# Nanobody substitutions against a metal-sensitive transcriptional regulator from Lactobacillaceae

Target: MVQTTANQLKNRLRRADGQLQGILKMVDEGRDCQEILTQLAAVRSGVERMMGVVVAENVKQCVVDESLTAEQQARLQSALDLVVKTH

Starting nanobody (both chains are numbered sequentially): QVQLQESGGGLVQAGGSLRLSCAASGTISGITEMGWYRQAPGKEREFVAAIYVADITNYADSVKGRFTISRDNAKNTVYLQMNSLKPEDTAVYYCAVEKFDGSTLEPEDYWGQGTQVTVSS

The two are predicted to dock like this:
């Protein structure tokens, strides 16, 4: 994994960690369910984005060792962008 | 839409202190993280500190024990108290906010324009 991708992933993990610690404290405090749900949904979405980042990096590493046409590269990038955008 | 205004940067001697402020305005509901990042010339932007719900905080290892993040919910403002400043803390400091839009179920990041902190030895 290249260093810039690793830095992006670490930042997202740190965010998720802080959010989860906050949710634990909110539960202990008996905070409103809608507030807790909002925070949980943010964590879920962040994890999905983290998974997309890892998948995209893995695919790029596999492709670096192969010759692709410009058209094939464009289709690959479009597919990766869609995966990240929807998750 | 969230607008962020940083203030409090400047020039300070090593060992000194500064307090940064970041006021958030606009549609501020749904904020899930408020924090600070910094970027020195020729380097990538790096995490400094963040505050979450229930006042949970995280710090980069390089600033633990020297920097303290806090917020005033009535003013929608986050603060970074920087003590025992070192020349390596010299950077542009950016305020950042993550907001979660319930309608799209996707997080959005907002950034301030940055404030310069220069620590002379």
């Amino acid at each position: 994994m290249v260093q810039t991708t690793a830095n992006q992933l670490k930042n997202r993990l740190r965010r998720a960690d802080g959010q989860l610690q906050g949710i634990l404290k909110m539960v202990d405090e008996g905070r409103d369910c809608q507030e807790i749900l909002t925070q949980l949904a943010a964590v879920r979405s962040g994890v999905e984005r983290m998974m997309g980042v890892v998948v995209a990096e893995n695919v790029k590493q596999c492709v670096v060792d192969e010759s692709l046409t410009a058209e094939q590269q464009a289709r690959l990038q479009s597919a990766l962008d869609l995966v990240v955008k929807t998750h | 839409q969230v607008q962020l205004q940083e203030s409090g940067g400047g020039l300070v001697q090593a060992g000194g202190s500064l307090r940064l402020s970041c006021a958030a305005s606009g549609t501020i509901s749904g904020i899930t993280e408020m924090g600070w990042y910094r970027q020195a010339p020729g380097k990538e932007r790096e995490f400094v500190a963040a505050i979450y719900v229930a006042d949970i905080t995280n710090y980069a290892d390089s600033v633990k024990g020297r920097f303290t993040i806090s917020r005033d919910n009535a003013k929608n403002t986050v603060y970074l108290q920087m003590n025992s400043l070192k020349p390596e803390d010299t950077a542009v400091y950016y305020c950042a906010v993550e907001k979660f839009d319930g309608s799209t179920l996707e997080p959005e990041d907002y950034w301030g324009q940055g404030t310069q902190v220069t620590v002379s030895s």

All structures and binding effects here are computed, so they are presumably reasonable guesses and are not measurements.

## CDR3 and the target's helices

Q: How does the E98→F + L105→S mutant stack up against the baseline, the best design so far?

A: Roughly level in predicted binding, so the starting design stays. In CDR3, F98 still lies against target R15 but gives up the glutamate's salt bridge to it and hydrogen bond to Q19. Binder D109 also loses its salt bridge to R15. Where L105 only grazes target R44 and S45, S105 makes a backbone hydrogen bond to S45, so gains may offset losses.

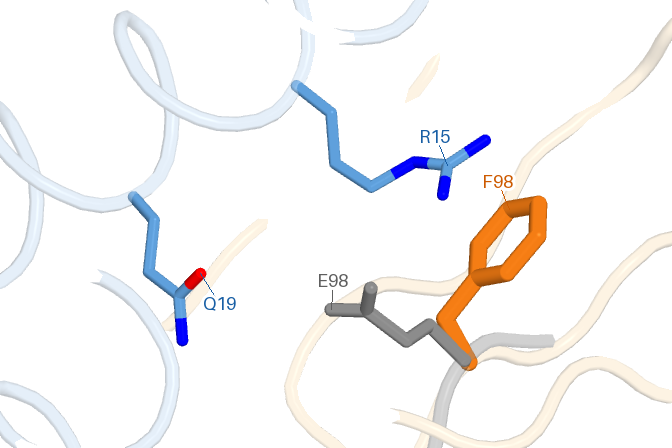
E98→F near target R15 and Q19, with the old side chain gray, the new one orange and target residues blue. These views use one predicted model apiece and draw its polar contacts as dashes; the text follows the consensus of the predictions, so the two can differ.

Q: Might the G102→W mutant be expected to bind more poorly?

A: No, it should bind better, and it becomes the baseline. G102 in CDR3 has no lasting target contact. Tryptophan rests on target L37, T38 and A41 and hydrogen-bonds to T38, which binder F100 now reaches too. The large ring probably covers helix surface that glycine leaves bare.

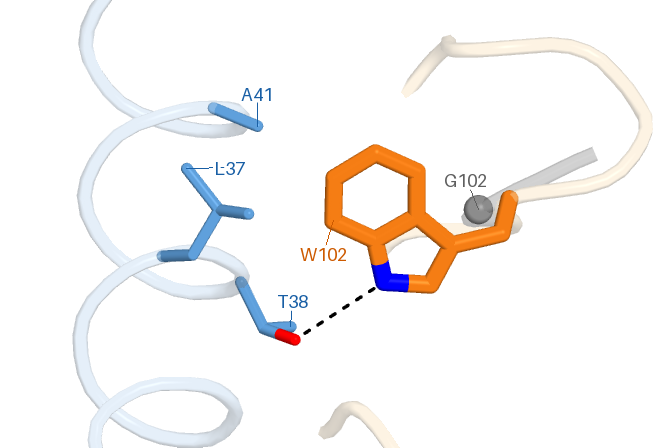
G102→W beside target L37, T38 and A41.

## CDR1, CDR2 and the surface from target R14 to Q39

Q: Does A54→W leave binding affinity intact?

A: No, predicted affinity drops sharply. A54 in CDR2 sits against target K25 and makes a backbone hydrogen bond to it. Tryptophan touches K25, M26 and E29 but loses that bond, and binder E33, Y37 and Y52 lose their polar links to target R14. The bulk may shift the binder out of register.

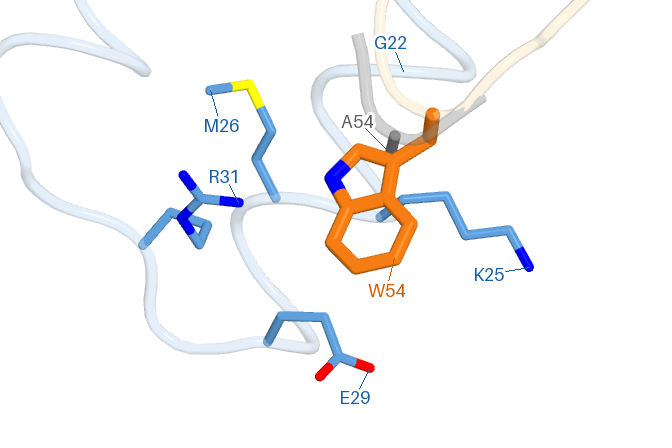
A54→W among target G22, K25, M26, E29 and R31.

Q: Could you say whether E33→P is likely to hurt the interaction?

A: Yes, it likely hurts a great deal. E33 in CDR1 forms salt bridges with target R14 and R15, whereas proline merely touches R15. Binder I31 and T32 also lose their hold on target Q39, and T32 its bond to Q19. Both the missing charge and a constrained backbone could contribute.

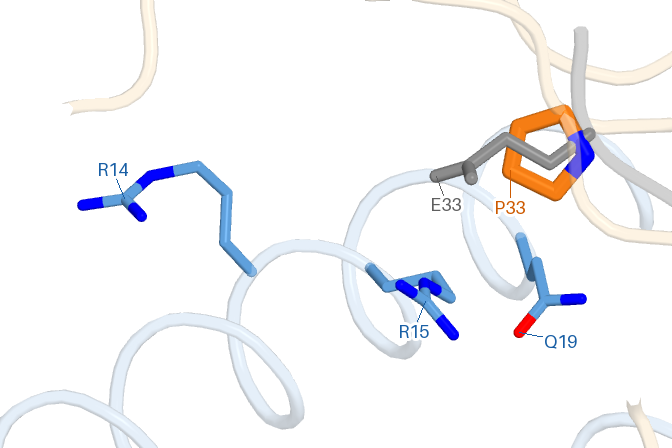
E33→P near target R14, R15 and Q19.

Q: How does the V53→N mutant compare with the baseline?

A: Far behind in predicted binding. V53 in CDR2 nestles against target G22, M26 and Q39. Asparagine adds a hydrogen bond to Q39 but leaves G22, and binder I31 and T32 lose their backbone bonds to target Q39 and Q19. This spot seems to prefer a nonpolar side chain.

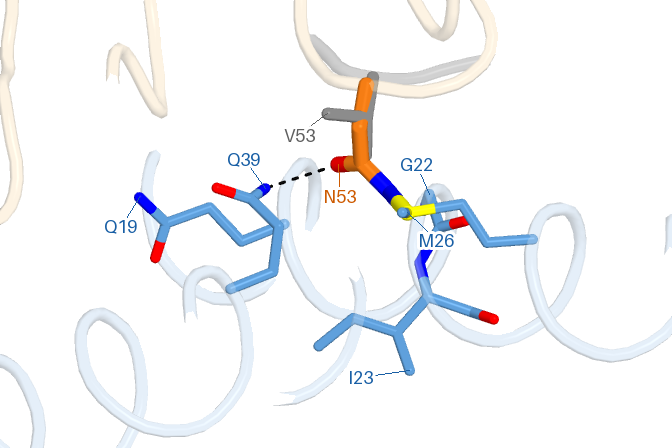
V53→N among target Q19, G22, I23, M26 and Q39.

Q: Would the A50→W mutant be expected to bind more weakly?

A: Yes, much weaker binding is expected. A50 in CDR2 just brushes target R14. The mutant has no reliably modelled placement, so its contacts cannot explain the result, and crowding by tryptophan is only a guess.

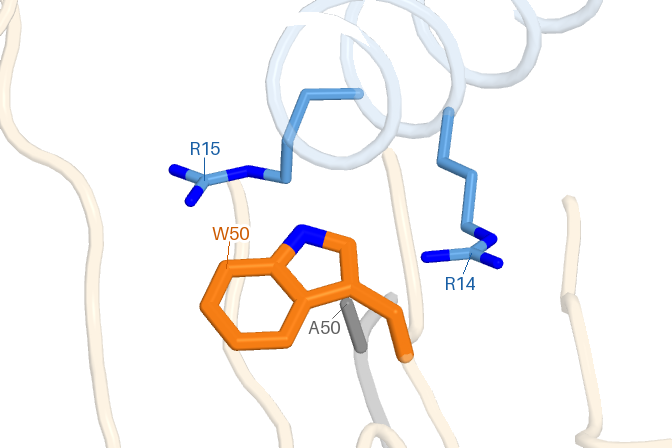
A50→W near target R14 and R15.

Q: Is affinity preserved with Y52→E?

A: No, it is predicted to fall steeply. Y52 in CDR2 hydrogen-bonds to target R14 and lies across R15, G18 and Q19. Glutamate keeps only the Q19 contact and pairs with neither arginine, while binder E33 loses its salt bridge to R14. Charge apparently cannot replace the ring's reach and breadth.

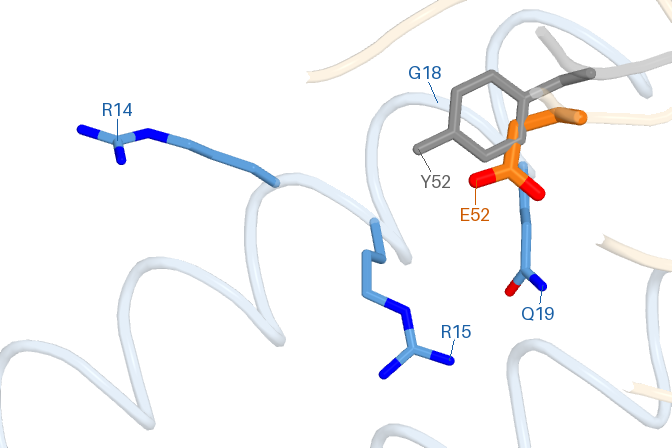
Y52→E beside target R14, R15, G18 and Q19.

## The CDR3 and CDR2 flanks

Q: Is P107→N likely to harm the interaction?

A: No, it should actually help, and this mutant becomes the baseline. P107 in CDR3 leans on target S45 and R49, with a backbone hydrogen bond to R49. Asparagine instead sits against target A42, hydrogen-bonds to that residue's backbone, and bonds to S45 through its own backbone. Proline has no hydrogen bond donor, so gaining donors plausibly helps, even though binder T32 loses its bond to target Q19.

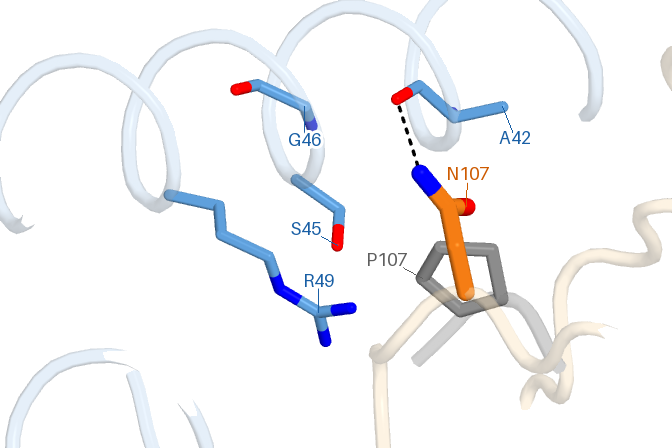
P107→N near target A42, S45, G46 and R49.

Q: Where does the I56→V mutant stand against the baseline?

A: About level in modelled binding, and the baseline is unchanged. I56 in CDR2 touches target G18, Q21 and G22. Valine keeps Q21 and G22 and trades G18 for K25, suggesting that either branched hydrophobic residue serves.

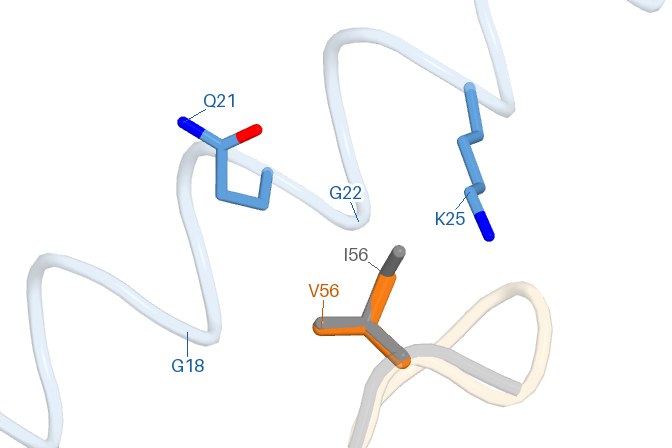
I56→V beside target G18, Q21, G22 and K25.

Q: Might the W102→Y mutant bind less well?

A: Yes, far poorer binding is expected. Tyrosine keeps the contact and hydrogen bond with target T38 but misses L37 and A41. Binder F100 also slips off T38, and I31 and T32 off target Q39. Since tryptophan outperforms both glycine and tyrosine, its broad double ring probably matters.

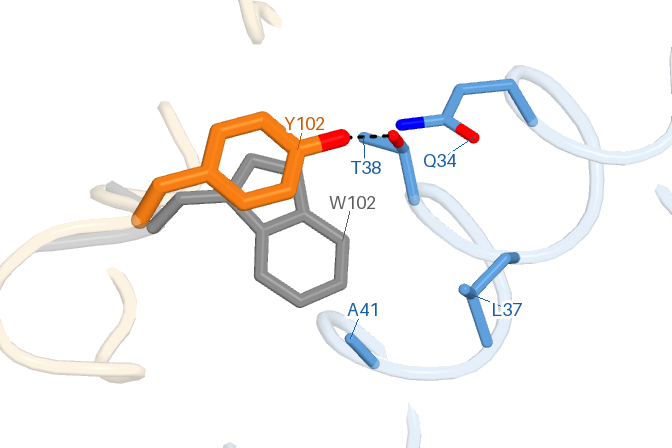
W102→Y near target Q34, L37, T38 and A41.

## CDR1 and CDR2 along the target's R14–M26 helix

Q: Does V53→G leave affinity intact?

A: No, predicted affinity drops. Valine's packing against target G22, M26 and Q39 gives way to glancing contact with M26, E35 and Q39, and binder E33 and Y37 lose their links to target R14. As with asparagine, losing valine's nonpolar fit appears to unsettle other contacts.

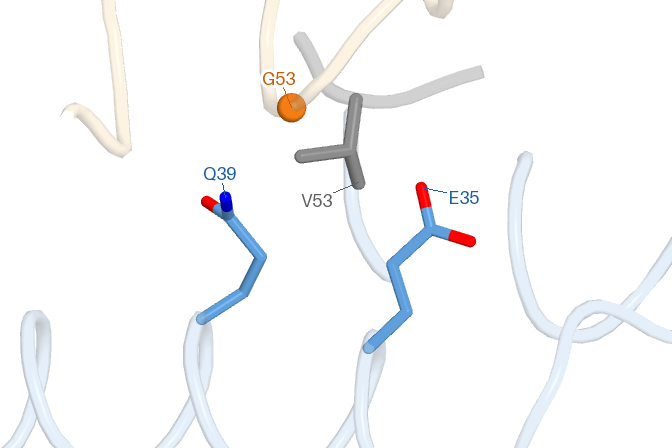
V53→G near target E35 and Q39, with the old binder laid onto the new pose.

Q: Could you tell whether T32→Y + N58→E is likely to hurt binding?

A: Yes, it probably hurts badly. In CDR1, tyrosine keeps threonine's contact with target A42 but swaps Q39 for Q19, which binder Y52 and E98 no longer engage. In CDR2, E58 touches target R14 as asparagine does, without forming a salt bridge. Crowding at Q19 is plausible, but neither substitution is tested alone.

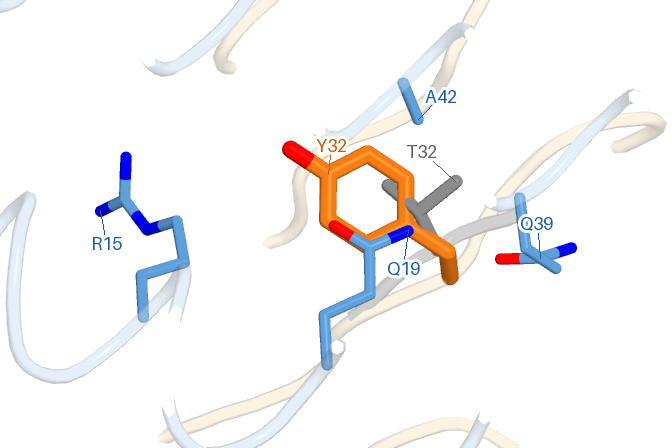
T32→Y among target R15, Q19, Q39 and A42.

Q: How does the G30→S + N58→K mutant stack up against the baseline?

A: Ahead in predicted binding, so it is the new baseline. S30 in CDR1, like glycine, only skims target T38. K58 keeps asparagine's contact with target R14, extends to D17 and G18, and forms a salt bridge with D17. Binder T32 regains its bond to target Q19, while W102 leaves target A41. The charge pair is a plausible benefit, though the two substitutions cannot be credited separately.

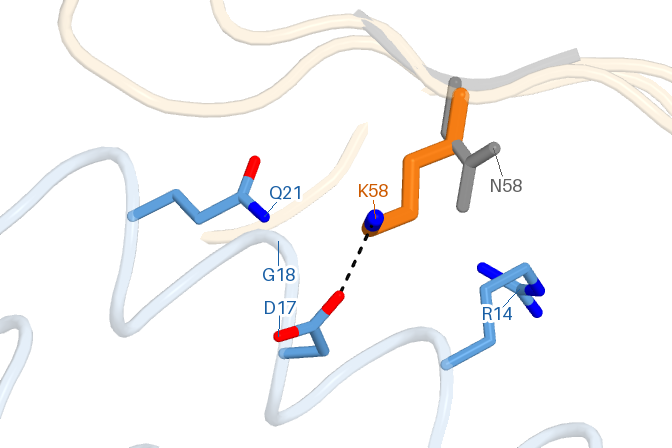
N58→K beside target R14, D17, G18 and Q21.

Q: Should the Y52→V mutant be expected to bind more poorly?

A: Yes, it should bind far more poorly. Valine still touches target G18 and Q19 but loses tyrosine's contact with R15 and hydrogen bond to R14. Binder I31 and T32 lose their backbone bonds to the target too. Like glutamate, valine seems too short to span this patch.

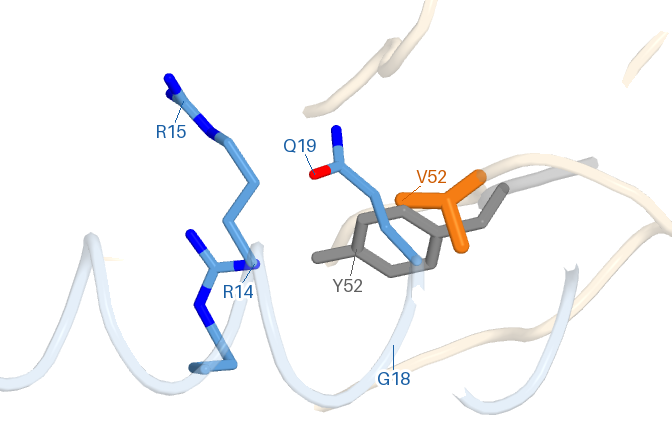
Y52→V beside target R14, R15, G18 and Q19.

Q: On the present baseline, does Y52→E preserve affinity?

A: No, computed affinity again falls sharply. Glutamate touches target G18 and Q19 but engages neither R14 nor R15, and binder K58 stops packing against target D17. The substitutions adopted since the earlier test apparently cannot make up for the missing tyrosine.

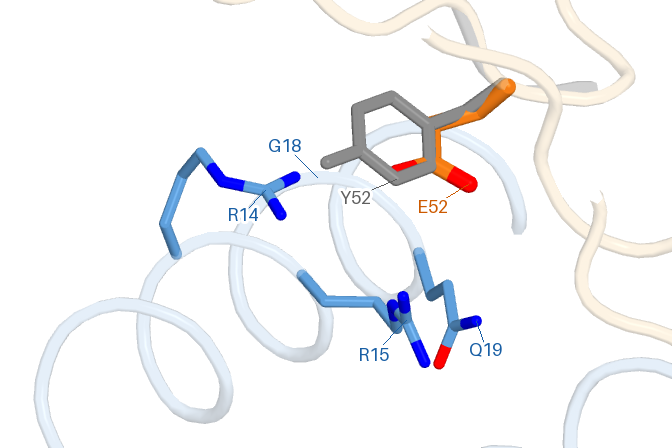
Y52→E near target R14, R15, G18 and Q19.

Q: Is A50→G + K58→L likely to weaken the interaction?

A: Yes, it likely does, so the baseline stays. G50 gives up alanine's light touch on target R14. L58 still meets target R14 and G18 but cannot form the D17 salt bridge, and binder E33 and Y52 lose their links to R14. Either substitution, or both, could be responsible.

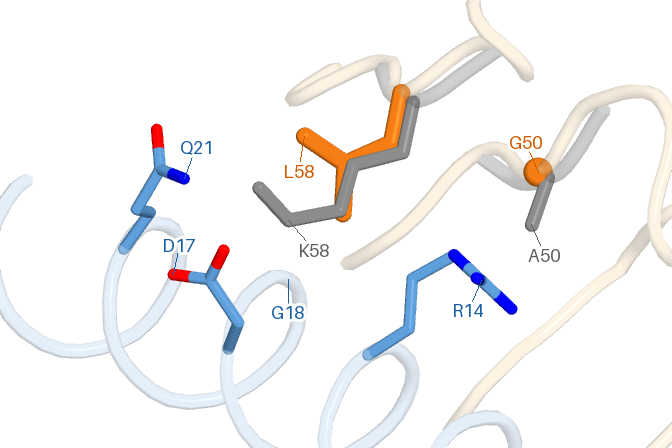
K58→L + A50→G near target R14, D17, G18 and Q21.

## The whole interface

The best design carries G30→S + N58→K + G102→W + P107→N and is predicted to bind far better than the start, with a confidently modelled interface.

Its sequence: QVQLQESGGGLVQAGGSLRLSCAASGTISSITEMGWYRQAPGKEREFVAAIYVADITKYADSVKGRFTISRDNAKNTVYLQMNSLKPEDTAVYYCAVEKFDWSTLENEDYWGQGTQVTVSS

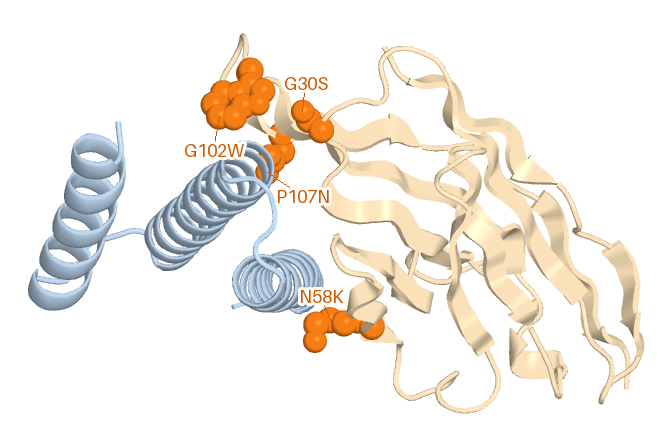
The final complex, with the target pale blue, the binder pale orange and side chains that differ from the start as orange spheres.

Around target R14 and R15, the predictions favor glutamate at binder position 33 and tyrosine at 52, accompanied by framework Y37 and F47. Binder E98 and D109 also pair with R15, although those salt bridges can be lost at no net predicted cost in the E98→F + L105→S mutant. Lysine at 58 complements target D17, but its advantage appears only alongside S30.

Toward target G22, K25 and M26, the predictions favor compact nonpolar residues: valine at 53, alanine at 54, and isoleucine or valine at 56. On the target helix running from L37 to R49, they favor tryptophan at 102 beside F100, and asparagine at 107 for hydrogen bonds to target A42 and S45.

They disfavor tryptophan at 50 or 54, proline at 33, shorter side chains at 52, asparagine or glycine at 53, and tyrosine at 102. Many of these also disturb contacts made by other residues, so the safer substitutions appear to be those that add contacts while preserving the binder's hold on target R14 and Q39.